Mutating a minibinder against a ribosomal protein L7/L12 C-terminal domain-containing protein

Target, a ribosomal protein L7/L12 C-terminal domain-containing protein: MGKWFDQAREIERLQRENQRLLALVTQLKACLGEEGLGEEGLGEEVSNVDVFGVSAEERQLVAAGRKVEAIKAYRERTRTDLVTAKNAIDSIS

Starting minibinder, 65 residues: DEEIVKAFKKALEGRDKKKSLKGIDRTISKFTKAAKSAKSPAEKIRILRMQRGILEVIVDFLASP

Co-folded model of the target and the binder:
Amino acid sequence: MGKWFDQAREIERLQRENQRLLALVTQLKACLGEEGLGEEGLGEEVSNVDVFGVSAEERQLVAAGRKVEAIKAYRERTRTDLVTAKNAIDSIS
Amino acid sequence: DEEIVKAFKKALEGRDKKKSLKGIDRTISKFTKAAKSAKSPAEKIRILRMQRGILEVIVDFLASP
């Protein structure tokens, strides 16, 4: 029974922590000057960080051009629906 | 999850701070969207913990000399 309440408390705690960190990021960006605007694409590699936790094996399948197999492997490993698995694999393609 | 945060840290090494801002913003947005789309509390916690680690790396990167 405590699992549900413990999870809700942990979510709230993490959300508060992340909000504080986001505020700090915003302050640090302001310190860099707004003239930099960040319009060029060199930051694209950082945006490719996989929030869905794609495994090394799935990454290798994608690198080999075997995207459908990577989606199936992700789905089987994580027990997620097809749309979620496709989004996860697309995020690293 | 720790490997993903380490990989993100390595991806930022040597990059120009101002040129990285757009990619940093996109990464933050992806985690925010993923957390909102989580299908279970356990998945949401996992995503939020990863977001915390990513944000800590971003702070260290932007605050570094």

All structures here were predictions, and the binding outcomes were computed from them rather than measured.

Applied to the starting design, E2D+M50N favored predicted binding. In the binder's third helix, M50 had only grazed target V51, whereas N50 hydrogen-bonded to the backbone of target V51 and F52. A short amide suits the exposed backbone of a loop, and position 2 made no steady contact in either form, so N50 was the likelier contributor. This candidate became the incumbent.

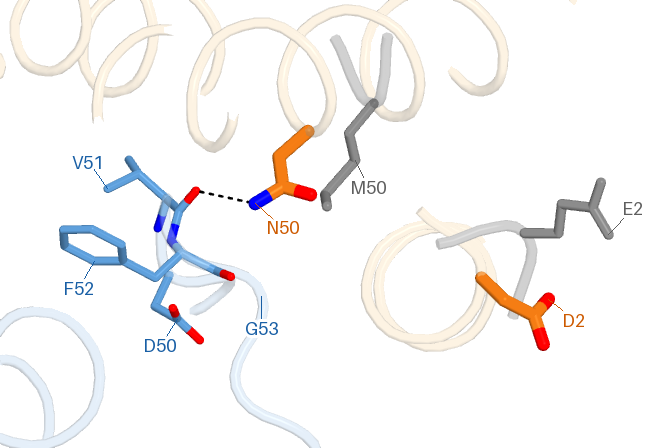
M50N+E2D near target D50, V51, F52 and G53, with old side chains in gray, new ones in orange and target residues in blue. Here and below, any dashes link polar atoms that lie close in one sampled model; the discussion ignores those that don't recur across predictions.

The modelled interface of A11L+N50I was about as good as the incumbent's. L11, in the first helix, reached target L42 and E45, while I50 traded the backbone hydrogen bonds for packing on target F52. New nonpolar contact may have offset the lost bonds. Neither mutation was kept.

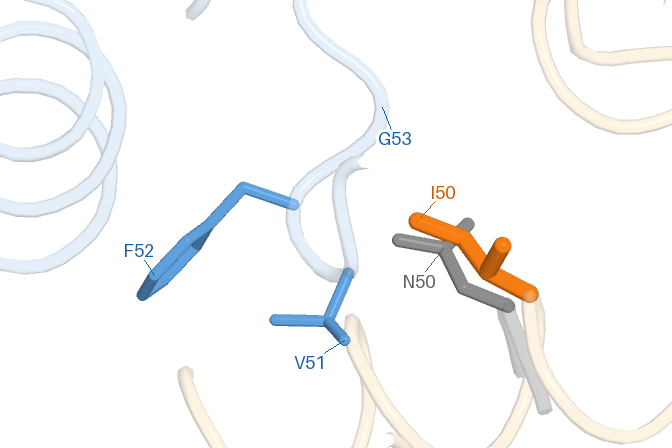
N50I beside target V51, F52 and G53.

As for R15K, the binder was predicted to bind about as well as before. In the loop after the first helix, R15 had rested on target V46, and the lysine found no steady partner. That contact appeared dispensable, but with nothing gained, the incumbent stayed.

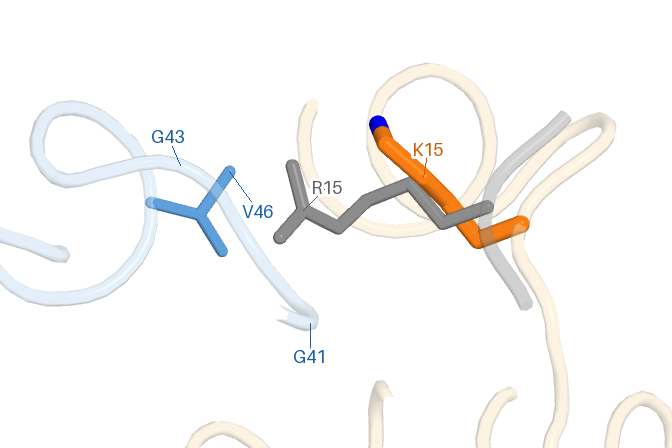
R15K near target G41, G43 and V46.

F8Q+K39N+N50Q yielded a binder expected to grip the target less firmly, and it was dropped. F8, in the first helix, had covered target V46 and V49, which the polar glutamine did not. Q50, a methylene longer than asparagine, lost the backbone hydrogen bonds, and loop position 39 gave up only a glancing touch on target N87. The losses at 8 or 50, or both, probably explained the decline.

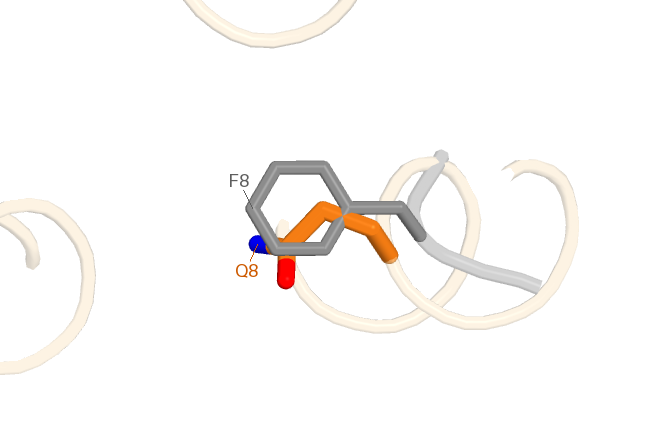
F8Q, with the old binder laid onto the new pose and no target residue close enough to draw.

Relative to the incumbent, A42Y+R46H was predicted to bind the same. Early in the third helix, Y42 lay against target Q7 and D81, which alanine had hardly reached. H46 kept the arginine's contact with target T78, packed on target Y74, and hydrogen-bonded to that tyrosine and the target F52 backbone. The contacts did not explain why these additions brought no benefit, and the pair was set aside.

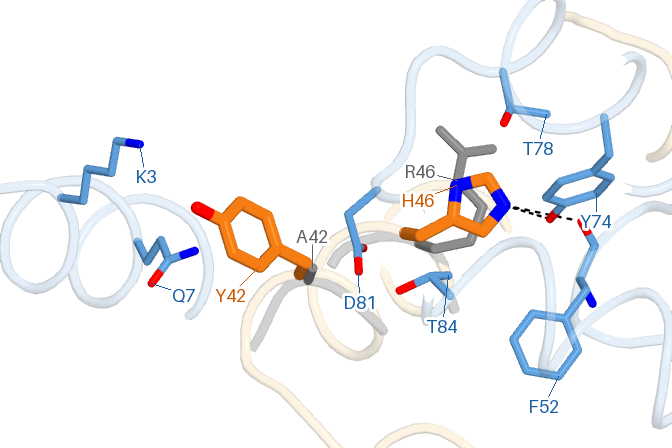
R46H+A42Y among target Q7, F52, Y74, T78, D81 and T84.

Applied to the incumbent, E3P was neutral for predicted binding. Proline, which fits well at the start of a helix, lay against target S55 and R77 just as glutamate had. The position evidently needed no negative charge. The incumbent was unchanged.

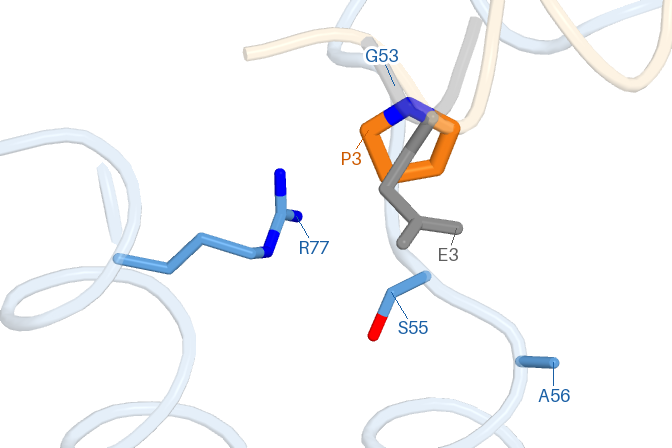
E3P beside target G53, S55, A56 and R77.

With E3P+K19L+L21I, the modelled interface improved on the incumbent's. P3 again met target S55 and R77. In the second helix, position 19 moved from target E39 to E40, and I21 kept the leucine's contacts with target K29 and L32 while adding target L37. Since E3P alone had been neutral, the gain probably involved one or both of the other mutations, perhaps through closer nonpolar packing along this target loop. All three were carried forward.

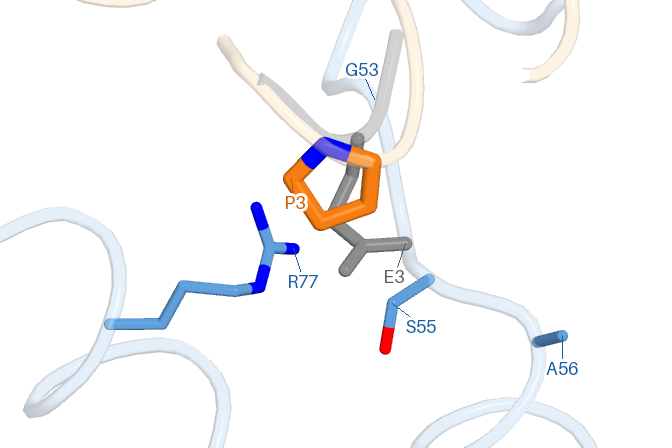
E3P with target G53, S55, A56 and R77 drawn.

As for I4A+G23I+F31Y, the binder ended up with weaker predicted binding. I4, in the first helix, had packed on target V49 and G53, but alanine only brushed target D50 and G53. In the second helix, I23 reached target E39 and V46, and Y31 retained the phenylalanine's contacts with target V49 and V51. Trimming I4 was a plausible cause, although the added bulk at 23 or the hydroxyl at 31 could also have cost something. None was retained.

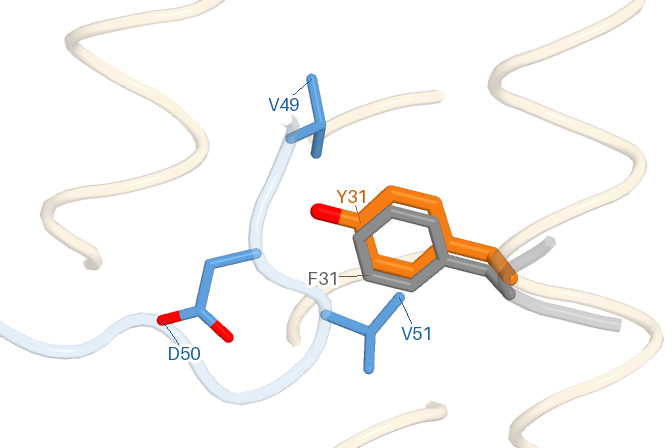
F31Y beside target V49, D50 and V51.

K44Q yielded a binder modelled to hold the target just as firmly. Both side chains lay on target I11 from the third helix, suggesting that their methylene groups mattered more there than charge. The incumbent kept its lysine.

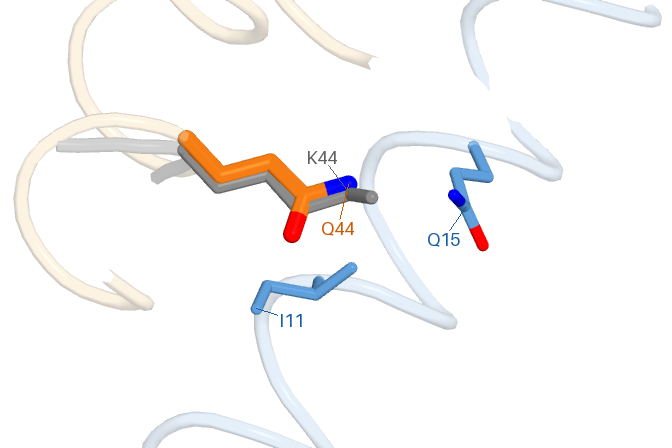
K44Q near target I11 and Q15.

Relative to the incumbent, F8S+L19I+L48F was predicted to bind far worse, and it was discarded. The pose shifted. S8 hydrogen-bonded to the target V51 backbone but no longer covered target V46 and V49, and I19 left target E40. F48, in the third helix, kept the leucine's contacts with target I11, L14, Q15 and N18. As with F8Q, removing the ring accompanied a decline, which suggested that it anchored the first helix, though neither candidate tested this alone.

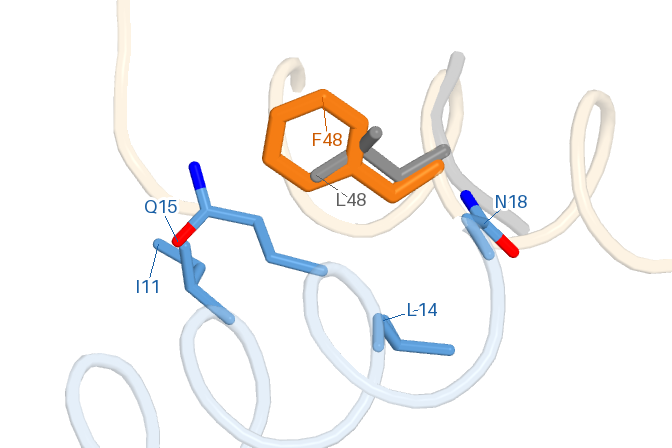
L48F against target I11, L14, Q15 and N18, with the old binder laid onto the new pose.

Applied to the incumbent, K18H+D25W+A63L strongly disfavored predicted binding. In the second helix, K18 had hydrogen-bonded to the backbone of target L32 and E35, as a long, flexible cation can at the end of a target helix. Histidine lost those bonds. W25 gave up the salt bridge to target K29 for packing on target L22, while L63 stayed on target L28. The lost polar links were the likely cost, and the incumbent stood.

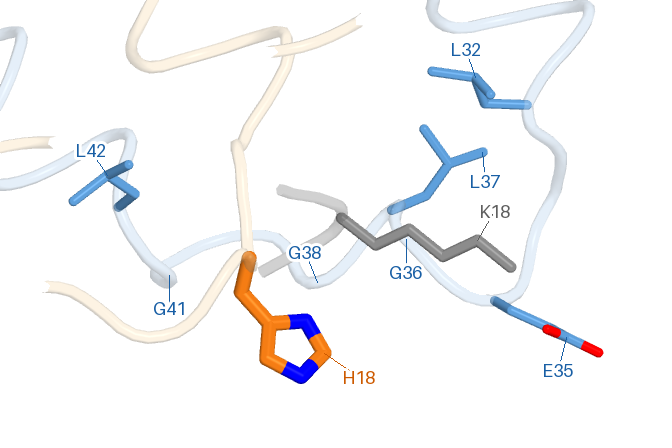
K18H near target L32, E35, G36, L37 and L42.

For R46S+L55Q, the modelled interface roughly matched the incumbent's. Serine largely withdrew from target Y74 and T78. Farther along the third helix, L55 had packed on target N18, L21 and L22, whereas Q55 packed only on target L21 and hydrogen-bonded to the target N18 backbone. Together with R46H, this suggested that position 46 was permissive. The pair was not adopted.

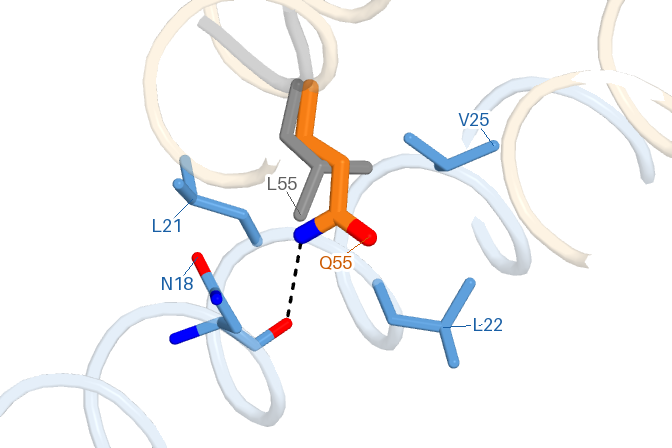
L55Q beside target N18, L21, L22 and V25.

As for I47V+L62I, predicted binding fell sharply. I47, in the third helix, had packed on target V51 and F52, and valine, one carbon smaller, made no steady contact. Near the binder's C-terminus, I62 kept target L28 and added L32. Binder P3 and I4 also lost contacts. Shortening residue 47 may have loosened this whole side of the interface, though an effect of I62 could not be excluded. Both mutations were dropped.

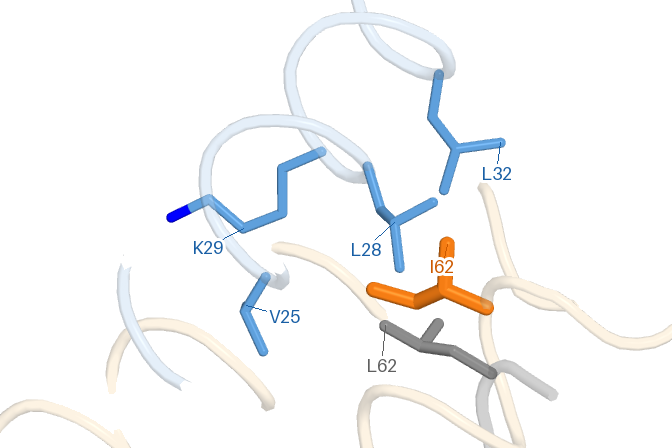
L62I near target V25, L28, K29 and L32.

N50I+L55K yielded a binder with a weaker predicted grip, and it was not kept. I50 lost the backbone hydrogen bonds and this time had no steady contact to replace them. K55 preserved the packing on target N18, L21 and L22 and hydrogen-bonded to N18, but brought a charge next to those leucines. Either change could have been responsible, especially as N50I had been tolerated alongside A11L.

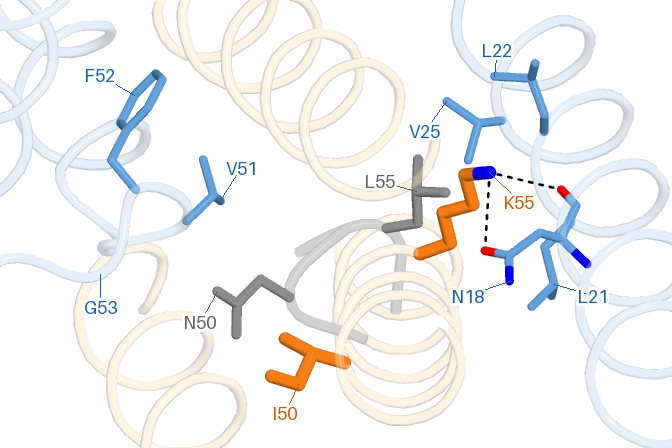
L55K+N50I with target N18, L21, L22, V25, V51, F52 and G53.

Relative to the incumbent, I47T was predicted to bind worse. Threonine, smaller and more polar, lost the packing on target V51 and F52, and binder P3 again left target S55 and R77. This single mutation isolated position 47 and agreed with the valine result: the site appeared to need isoleucine's nonpolar reach. I47 stayed.

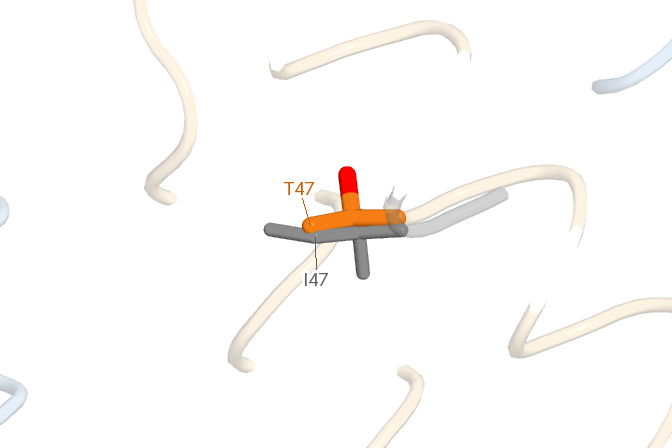
I47T, with the old binder laid onto the new pose and no target residue near enough to show.

Applied to the incumbent, L55M favored predicted binding and was kept. Methionine touched the same target residues as leucine, N18, L21 and L22, so the contacts alone did not explain the gain. Its flexible, unbranched chain may have fitted the target helix more closely while remaining nonpolar.

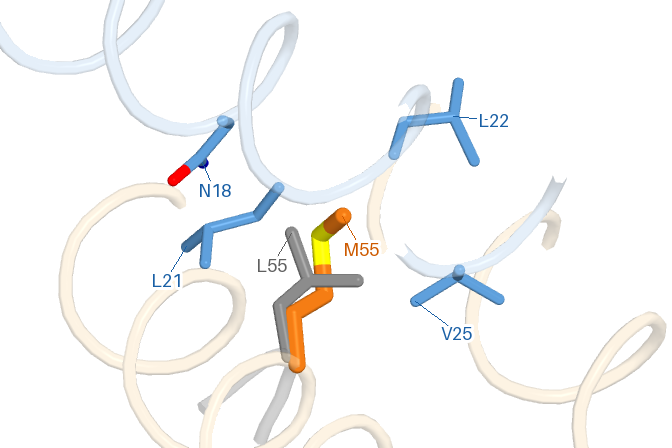
L55M against target N18, L21, L22 and V25.

That candidate was the best overall. It carried E2D+E3P+K19L+L21I+M50N+L55M, had a confidently modelled interface, and was predicted to bind far better than the starting design.

Final sequence: DDPIVKAFKKALEGRDKKLSIKGIDRTISKFTKAAKSAKSPAEKIRILRNQRGIMEVIVDFLASP

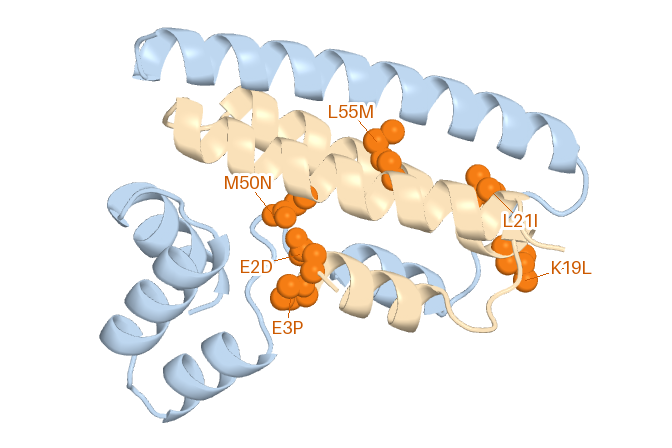
The whole final complex, with the target in pale blue, the binder in pale orange and side chains that differ from the start as orange spheres.

The predictions favored nonpolar cover for target V46, V49, V51 and F52, supplied by binder I4, F8 and I47, with N50 bonding to the neighboring target backbone. The evidence was firmest for isoleucine at 47. Along the target's long helix, they favored methionine at binder 55, in a row with binder I45, L48, I58, V59 and L62 that covered the target from I11 to L28. Where that helix ended, the favored designs kept binder K18 on the target backbone and binder D25 paired with target K29, with binder L19 and I21 against the following loop, although these were only tested in combinations.

Binder positions 3, 15, 44 and 46 tolerated the substitutions tried. The predictions argued against smaller or polar side chains at 47 and, less directly, against shrinking 4, removing the ring at 8, placing a charge at 55 or giving up the polar links at 18 and 25. Extra contacts alone did not reliably improve predicted binding.